# Nanobody variants against ribosomal protein bS20

The target is small ribosomal subunit protein bS20 from Planctomycetota.

Target sequence: MPNTKSAEKRLRQNHDRRAQNRIVRTILRNQIRRVRAAAAAGEHEQAEAECRIANKKLDQAKAKNIIHANKASRLKSRLQSMLKRAKQAA

Starting nanobody, numbered sequentially along the chain: QVQLVESGGGLVQPGGSLRLSCAASGFSISNHYMIWVRQAPGKGPEWIAYIDPEGNRYRDDSTKGRFTISRDNAKNTLYLQMTSLKPEDTALYYCARFSMRRPLFDYRGPGTQVTVSS

The predicted pose of the binder on its target:
């Protein structure tokens, strides 16, 4: 009998975790989009502020194993490179 | 203390509309990600829409644009306008405050039931 109750609790917790991870990934994607939009508009100070927020959220997601460490590092590096190019083109 | 209380649910016919409210106390909703989530019996929770601290609104494509999130910072209240309701929208709808510092939704309300049936 304990296996049935434990299995149901485990399944509910897995559903909750999957749903929460999905919104985290969506928030990250939207935050990265905000960085790119600000940089494309030439708003370099705003783009840097949005990038700092994105980097913090990427680190938090990595620490909770929502995204792989390699993905977090690549995204942070790509954002920084994009900001550098956008400032040079100004 | 932090509290979220939803209202506005009920029984509605297919094609109908409802406006859900989420009254917040103990914190300012303008400083947080605020999220509407629904959960149908036997299914996991499904996020519907969220609003970020700067007021930008985002929604999941699964609702096909039928649901719109908004907030009134002066009343500290979050809203969900639902239109063209379908039987598959039947669920418990609740609002939540999102935080990356804790396991997600660090505070959520008890929810309001929406039932779409003939």

All structures and effects on binding described here are computed predictions, and none comes from a laboratory measurement.

## R102E

R102, in the binder's CDR3 loop, only grazes target K64. R102E is predicted to make little or no difference to binding. The glutamate forms a salt bridge with K64, while binder M100 loses contact with target A61. A charge pair this peripheral may gain little over contact with water. The starting design remains the running best.

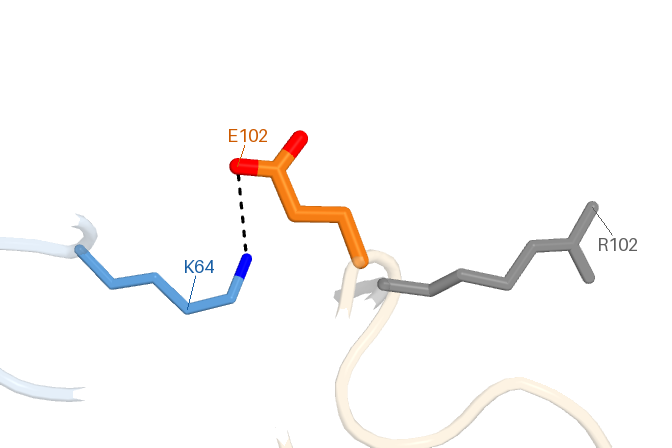
R102E beside target K64, with the old side chain in gray, the new one in orange and the target in blue. Throughout, dashed lines are the polar contacts of just the one model drawn; the text goes by what most predictions agree on, which may be fewer bonds.

## Y50Q

In CDR2, Y50 lies against target I23 and I27 and hydrogen-bonds to N30. Following Y50Q, the binder is predicted to bind far more weakly, and the change is dropped. Glutamine keeps only the I27 contact, and the pose shifts. It probably cannot replace a ring that both covers nonpolar surface and holds a hydroxyl within reach of N30.

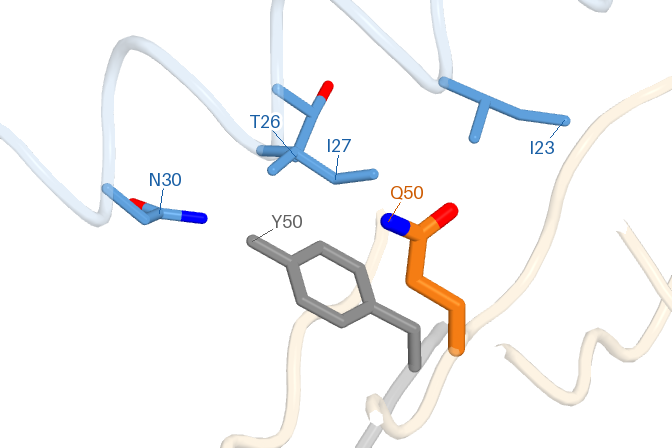
Y50Q with target I23, T26, I27 and N30.

## Y58L

Y58, also in CDR2, rests on target N30. Y58L counts as a loss for predicted binding, so tyrosine stays. Leucine touches both T26 and N30 of the target, but binder Y33 and M100 lose their respective contacts with target K57 and A61. A flat ring may suit this polar patch better than a branched aliphatic group.

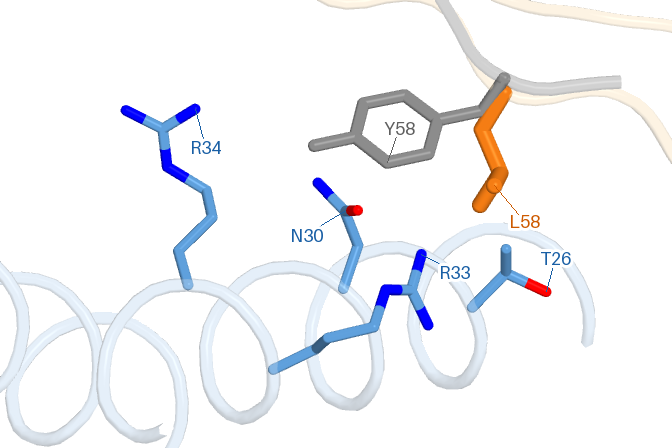
Y58L with target T26, N30, R33 and R34.

## Y33F and M100Y

Y33 in CDR1 contacts target I27 and K57, and M100 in CDR3 spans target V24, K57, Q60 and A61. Together, Y33F and M100Y are expected to impair binding, and neither is kept. In a shifted pose, F33 retains only I27, while Y100 trades all of methionine's contacts for target K64. The ring may be too bulky for methionine's site, although the lost hydroxyl at position 33 could also matter.

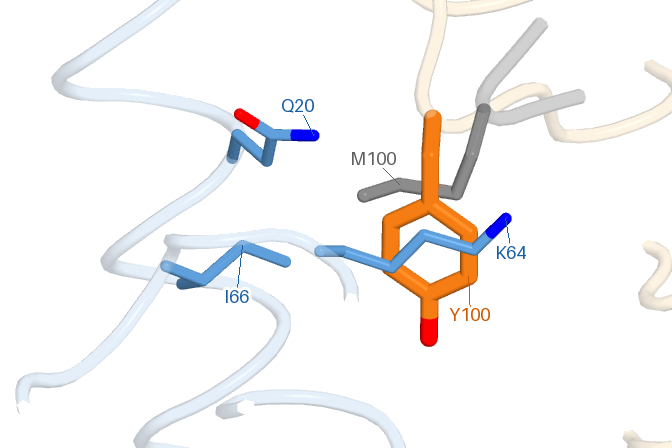
M100Y with target Q20, K64 and I66, the old binder overlaid on the new pose.

## Y50M

This variant puts a flexible, nonpolar chain in place of the CDR2 tyrosine that meets target I23, I27 and N30. With Y50M, modelled binding is weaker, and the running best stands. Methionine preserves both isoleucine contacts, but the N30 hydrogen bond disappears and the binder moves. The penalty is milder than for glutamine, suggesting that nonpolar coverage and the hydrogen bond each contribute.

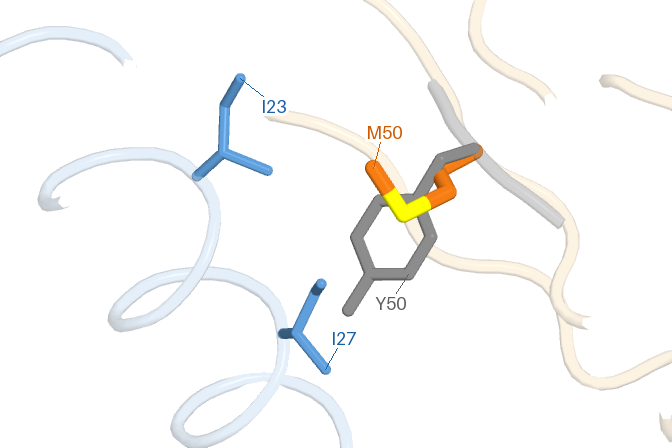
Y50M with target I23 and I27, the old binder overlaid on the new pose.

## M100G

M100G removes the CDR3 side chain that lies across target V24, K57, Q60 and A61. The prediction marks it as a heavy loss for binding, and it is discarded. The variant cannot be placed reliably on the target, so its contacts are unknown. Lost packing and a more flexible loop are both plausible causes.

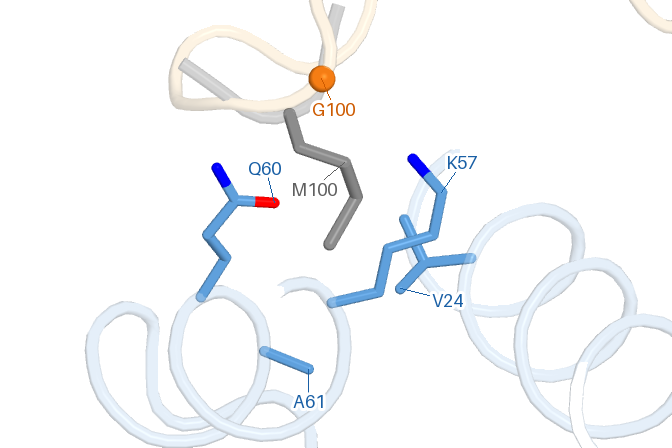
M100G overlaid on the earlier design's pose, with target V24, K57, Q60 and A61.

## R101K and L104K

In CDR3, R101 only brushes target Q60 and K64, whereas L104 sits against target Q20 and V24. R101K with L104K is predicted to improve binding, and this variant becomes the running best. Both lysines make only marginal contact, K101 with Q60 and K64, and K104 with Q20. Elsewhere in the binder, Y33 gains a hydrogen bond to target K57, F98 reaches Q20, and M100 exchanges Q60 and A61 for I27. The benefit may come from this resettling and cannot be assigned to either change alone.

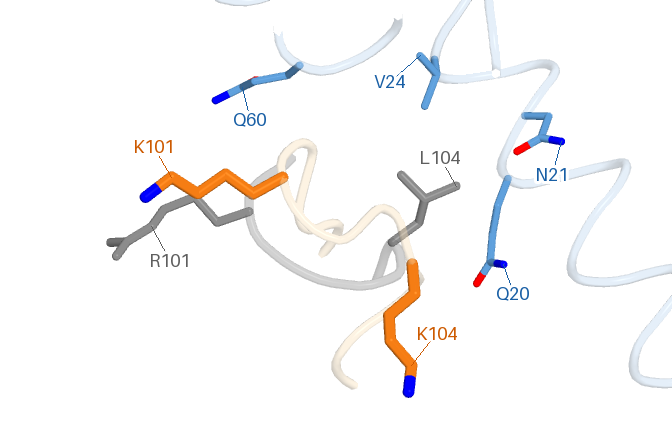
L104K and R101K with target Q20, N21, V24 and Q60.

## M100T

In the running best, M100 of CDR3 touches target V24, I27, L28 and K57. After M100T, the binder is expected to bind more strongly, and the change is carried forward. Threonine keeps I27 and hydrogen-bonds to K57, while binder Y33 loses its own bond to that lysine. Binder K101 settles against target Q60, and binder E54 pairs with target R34. Threonine's methyl and hydroxyl groups plausibly match this boundary between nonpolar and polar surface.

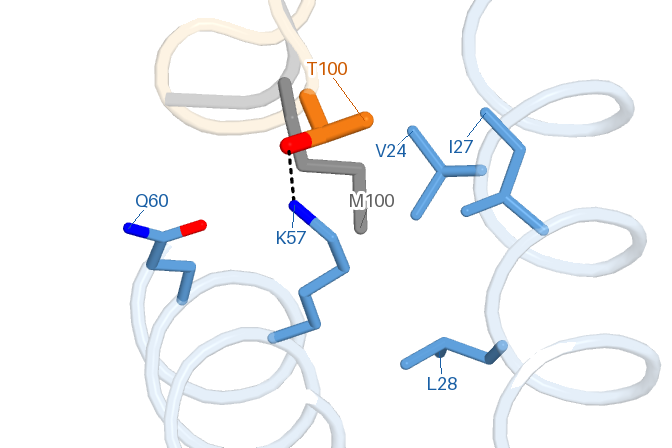
M100T with target V24, I27, L28, K57 and Q60.

## Y33V and K104Q

Y33 in CDR1 leans on target I27 and K57, while K104 in CDR3 skims target Q20. Y33V with K104Q amounts to a large setback for predicted binding, and both are dropped. V33 hardly reaches I27, Q104 stays marginal at Q20, and binder E54 loses its salt bridge to target R34. The missing ring is the likelier cause, though the changes are not tested separately.

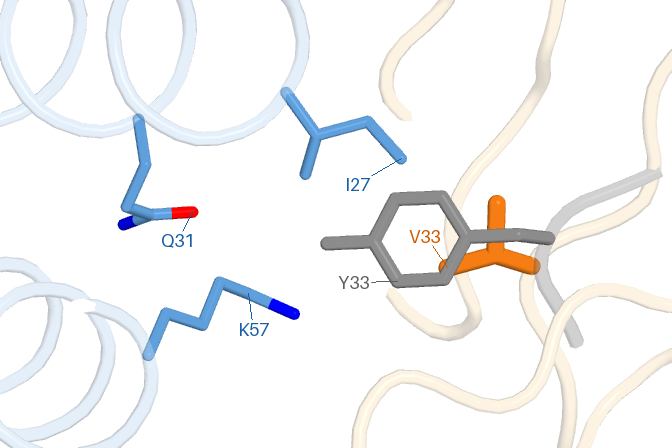
Y33V with target I27, Q31 and K57.

## D52W

D52 in CDR2 makes only glancing contact with target R34. D52W is predicted to impair binding severely and is not kept. Tryptophan spreads over target I27, N30, Q31 and R34, but binder E54 loses its pairing with R34, and framework P45 leaves target A19. Despite the added contact, the large ring may disturb the binder's seating, and it removes a negative charge near an arginine.

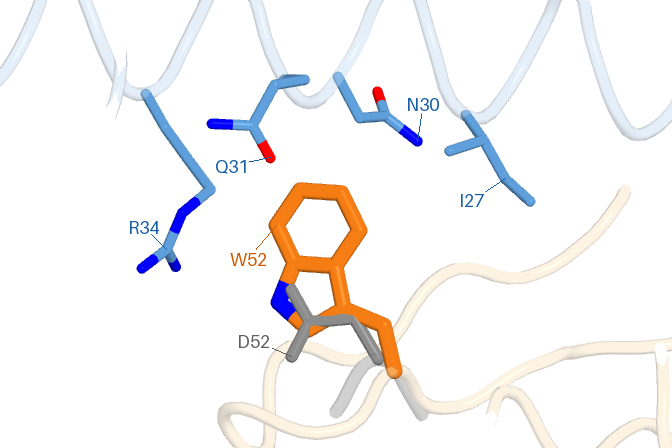
D52W with target I27, N30, Q31 and R34.

## S28T and T100M

S28 in CDR1 has no consistent target contact, while T100 in CDR3 touches target I27 and hydrogen-bonds to K57. Following S28T and T100M, computed binding is weaker, and the running best is unchanged. T28 likewise finds no steady partner. Methionine recovers target V24 and L28 but cannot make threonine's hydrogen bond. Since this reverses the favorable M100T change, position 100 probably accounts for the decline.

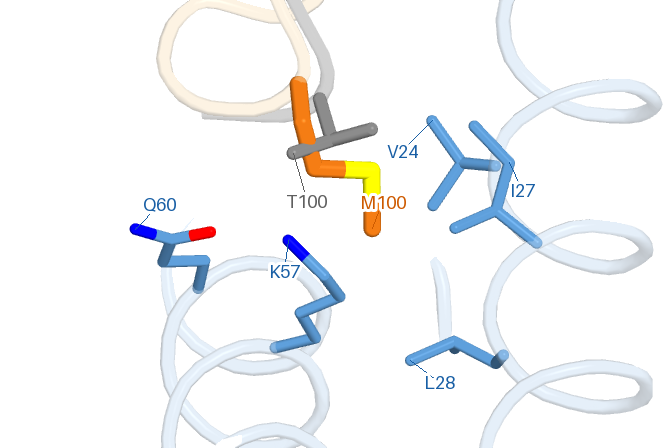
T100M with target V24, I27, L28, K57 and Q60.

## P103A

P103 in CDR3 contacts target V24 and K64, both in helices, and I66 in a target loop. P103A rates as a win for predicted binding and joins the running best. Alanine keeps only K64, and binder E54 loses its salt bridge to target R34. However, binder T100 gains a hydrogen bond to target Q60, and K104 closes onto target Q20. Releasing proline's backbone constraint may let these neighbors fit better.

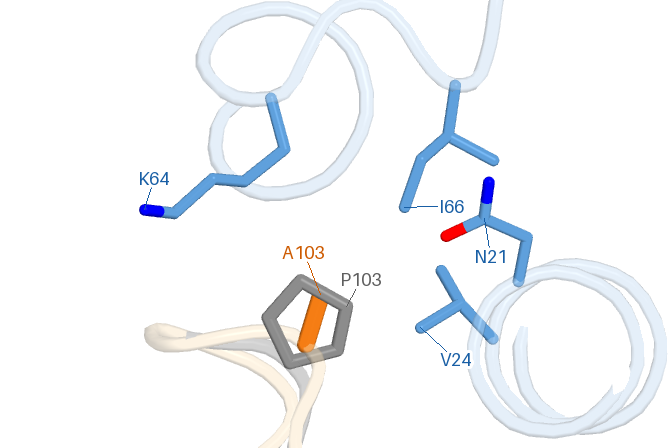
P103A with target N21, V24, K64 and I66.

## Y50V and F105N

Y50 in CDR2 touches target I27 and hydrogen-bonds to N30. F105 in CDR3 covers target Q20 and I23 and makes a backbone hydrogen bond to Q20. Y50V with F105N is expected to impair binding greatly, and the pair is rejected. The pose shifts, leaving V50 with only I27 and N105 scarcely in reach of Q20. Removing both rings probably strips away much of the packing along this helix.

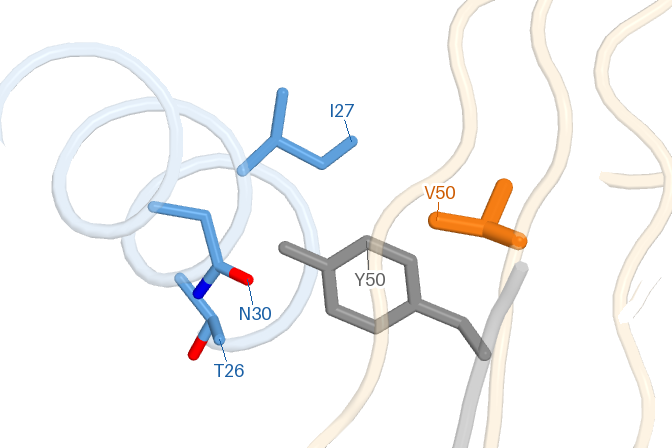
Y50V with target T26, I27 and N30.

## Y50P and D52L

Both changes fall in CDR2, where Y50 engages target I27 and N30, and D52 just reaches target R34. With Y50P and D52L, modelled binding is far weaker, so neither is retained. P50 contacts target T26 and I27, and L52 lies against R34, but N30 loses both its hydrogen bond from position 50 and its contact with binder Y58. Proline may also distort the backbone, and leucine offers R34 no complementary charge.

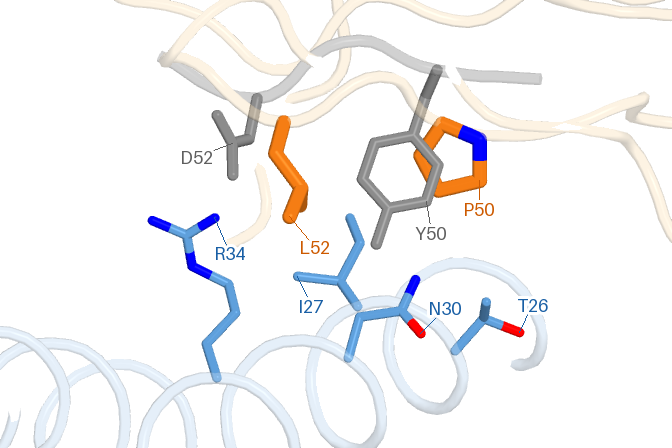
Y50P and D52L with target T26, I27, N30 and R34.

## I35Y and Y58Q

I35 in CDR1 sits against target I23, and Y58 in CDR2 against target N30. I35Y with Y58Q registers as a major loss for predicted binding and is set aside. No dependable arrangement of the complex emerges, so contacts cannot explain the result. Crowding near I23 and loss of the ring at position 58 are both possible.

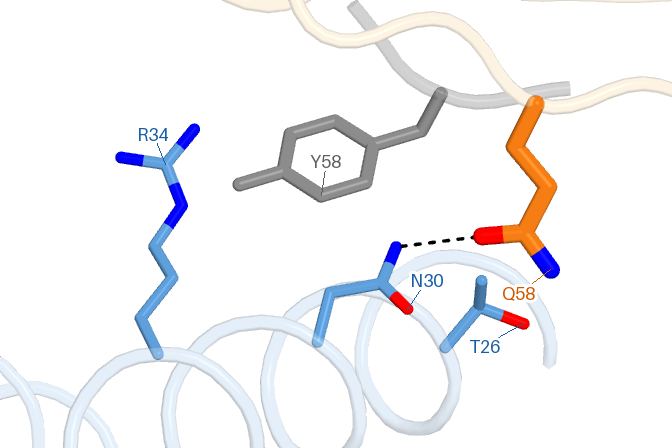
Y58Q with target T26, N30 and R34.

## Y58Q and K104H

Y58 in CDR2 rests on target N30, and K104 in CDR3 on target Q20. Y58Q with K104H is predicted to impair binding sharply, and the running best stands. Q58 touches target T26 and N30 and hydrogen-bonds to the latter, while H104 hydrogen-bonds to Q20. Binder T100, however, loses its packing against target K57 and its bond to Q60. The new polar contacts may not repay those losses, and neither change can be singled out.

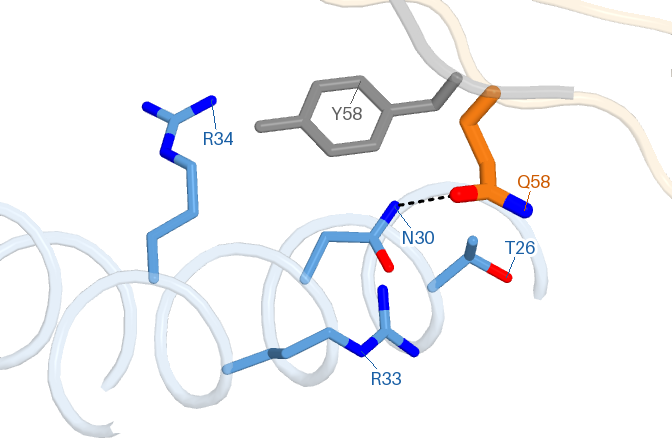
Y58Q with target T26, N30, R33 and R34.

## T100E

T100 in CDR3 now lies against target I27 and K57 and hydrogen-bonds to K57 and Q60. Following T100E, the binder is expected to bind far more weakly, so threonine stays. Glutamate still touches I27 and forms a salt bridge with K57, but threonine's hydrogen bonds are gone. Placing a charge beside nonpolar I27 probably costs more than the salt bridge returns.

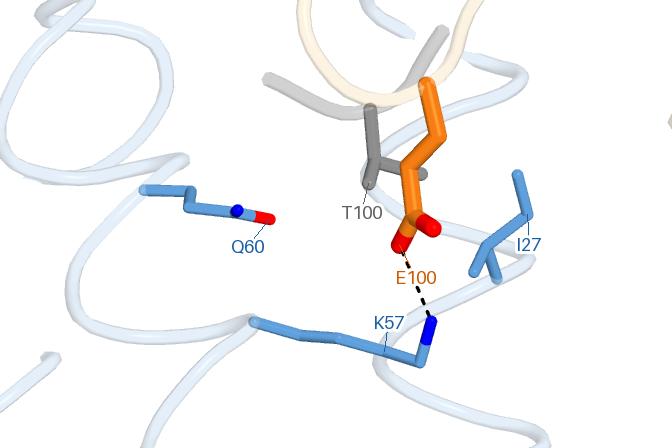
T100E with target I27, K57 and Q60.

## The final design and what the target favors

The best design overall carries M100T, R101K, P103A and L104K, all in CDR3. Its predicted binding is far better than that of the start, and its interface is modelled with confidence.

Final sequence: QVQLVESGGGLVQPGGSLRLSCAASGFSISNHYMIWVRQAPGKGPEWIAYIDPEGNRYRDDSTKGRFTISRDNAKNTLYLQMTSLKPEDTALYYCARFSTKRAKFDYRGPGTQVTVSS

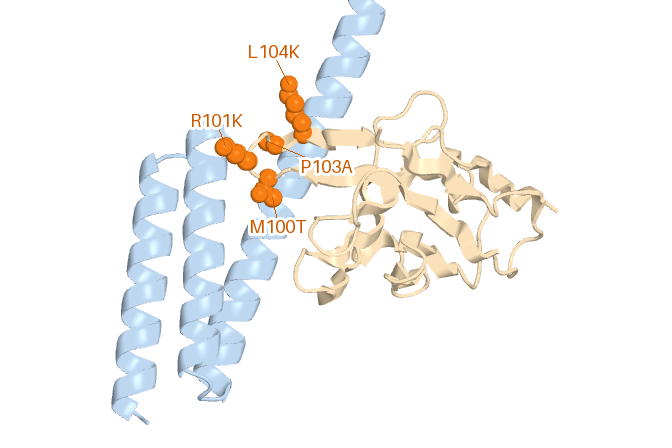
The final complex, with the target in pale blue, the binder in pale orange and side chains that differ from the start as orange spheres.

The predictions favor a binder that covers the target's helical patch of I23, V24 and I27 with aromatic and nonpolar side chains, here Y33, I35, W47, Y50, F98 and F105. Tyrosine is preferred at binder positions 50 and 58, where it also engages target N30. Around this core, binder N56 hydrogen-bonds to target R34. From the framework, G44 and P45 meet the target around H15, while D60 and R108 form salt bridges with target R22 and D16, respectively. These supporting positions are not varied here.

In CDR3, the predictions favor a compact, uncharged side chain at position 100 that touches target I27 and hydrogen-bonds to K57 and Q60, as threonine does. They also favor alanine over proline at 103, and lysines at 101 and 104, supported only as a pair. They disfavor glycine or glutamate at 100, tryptophan at 52, and variants that give up interface aromatic rings. An added salt bridge or a broader contact does not by itself improve predicted binding, particularly when existing contacts are lost in exchange.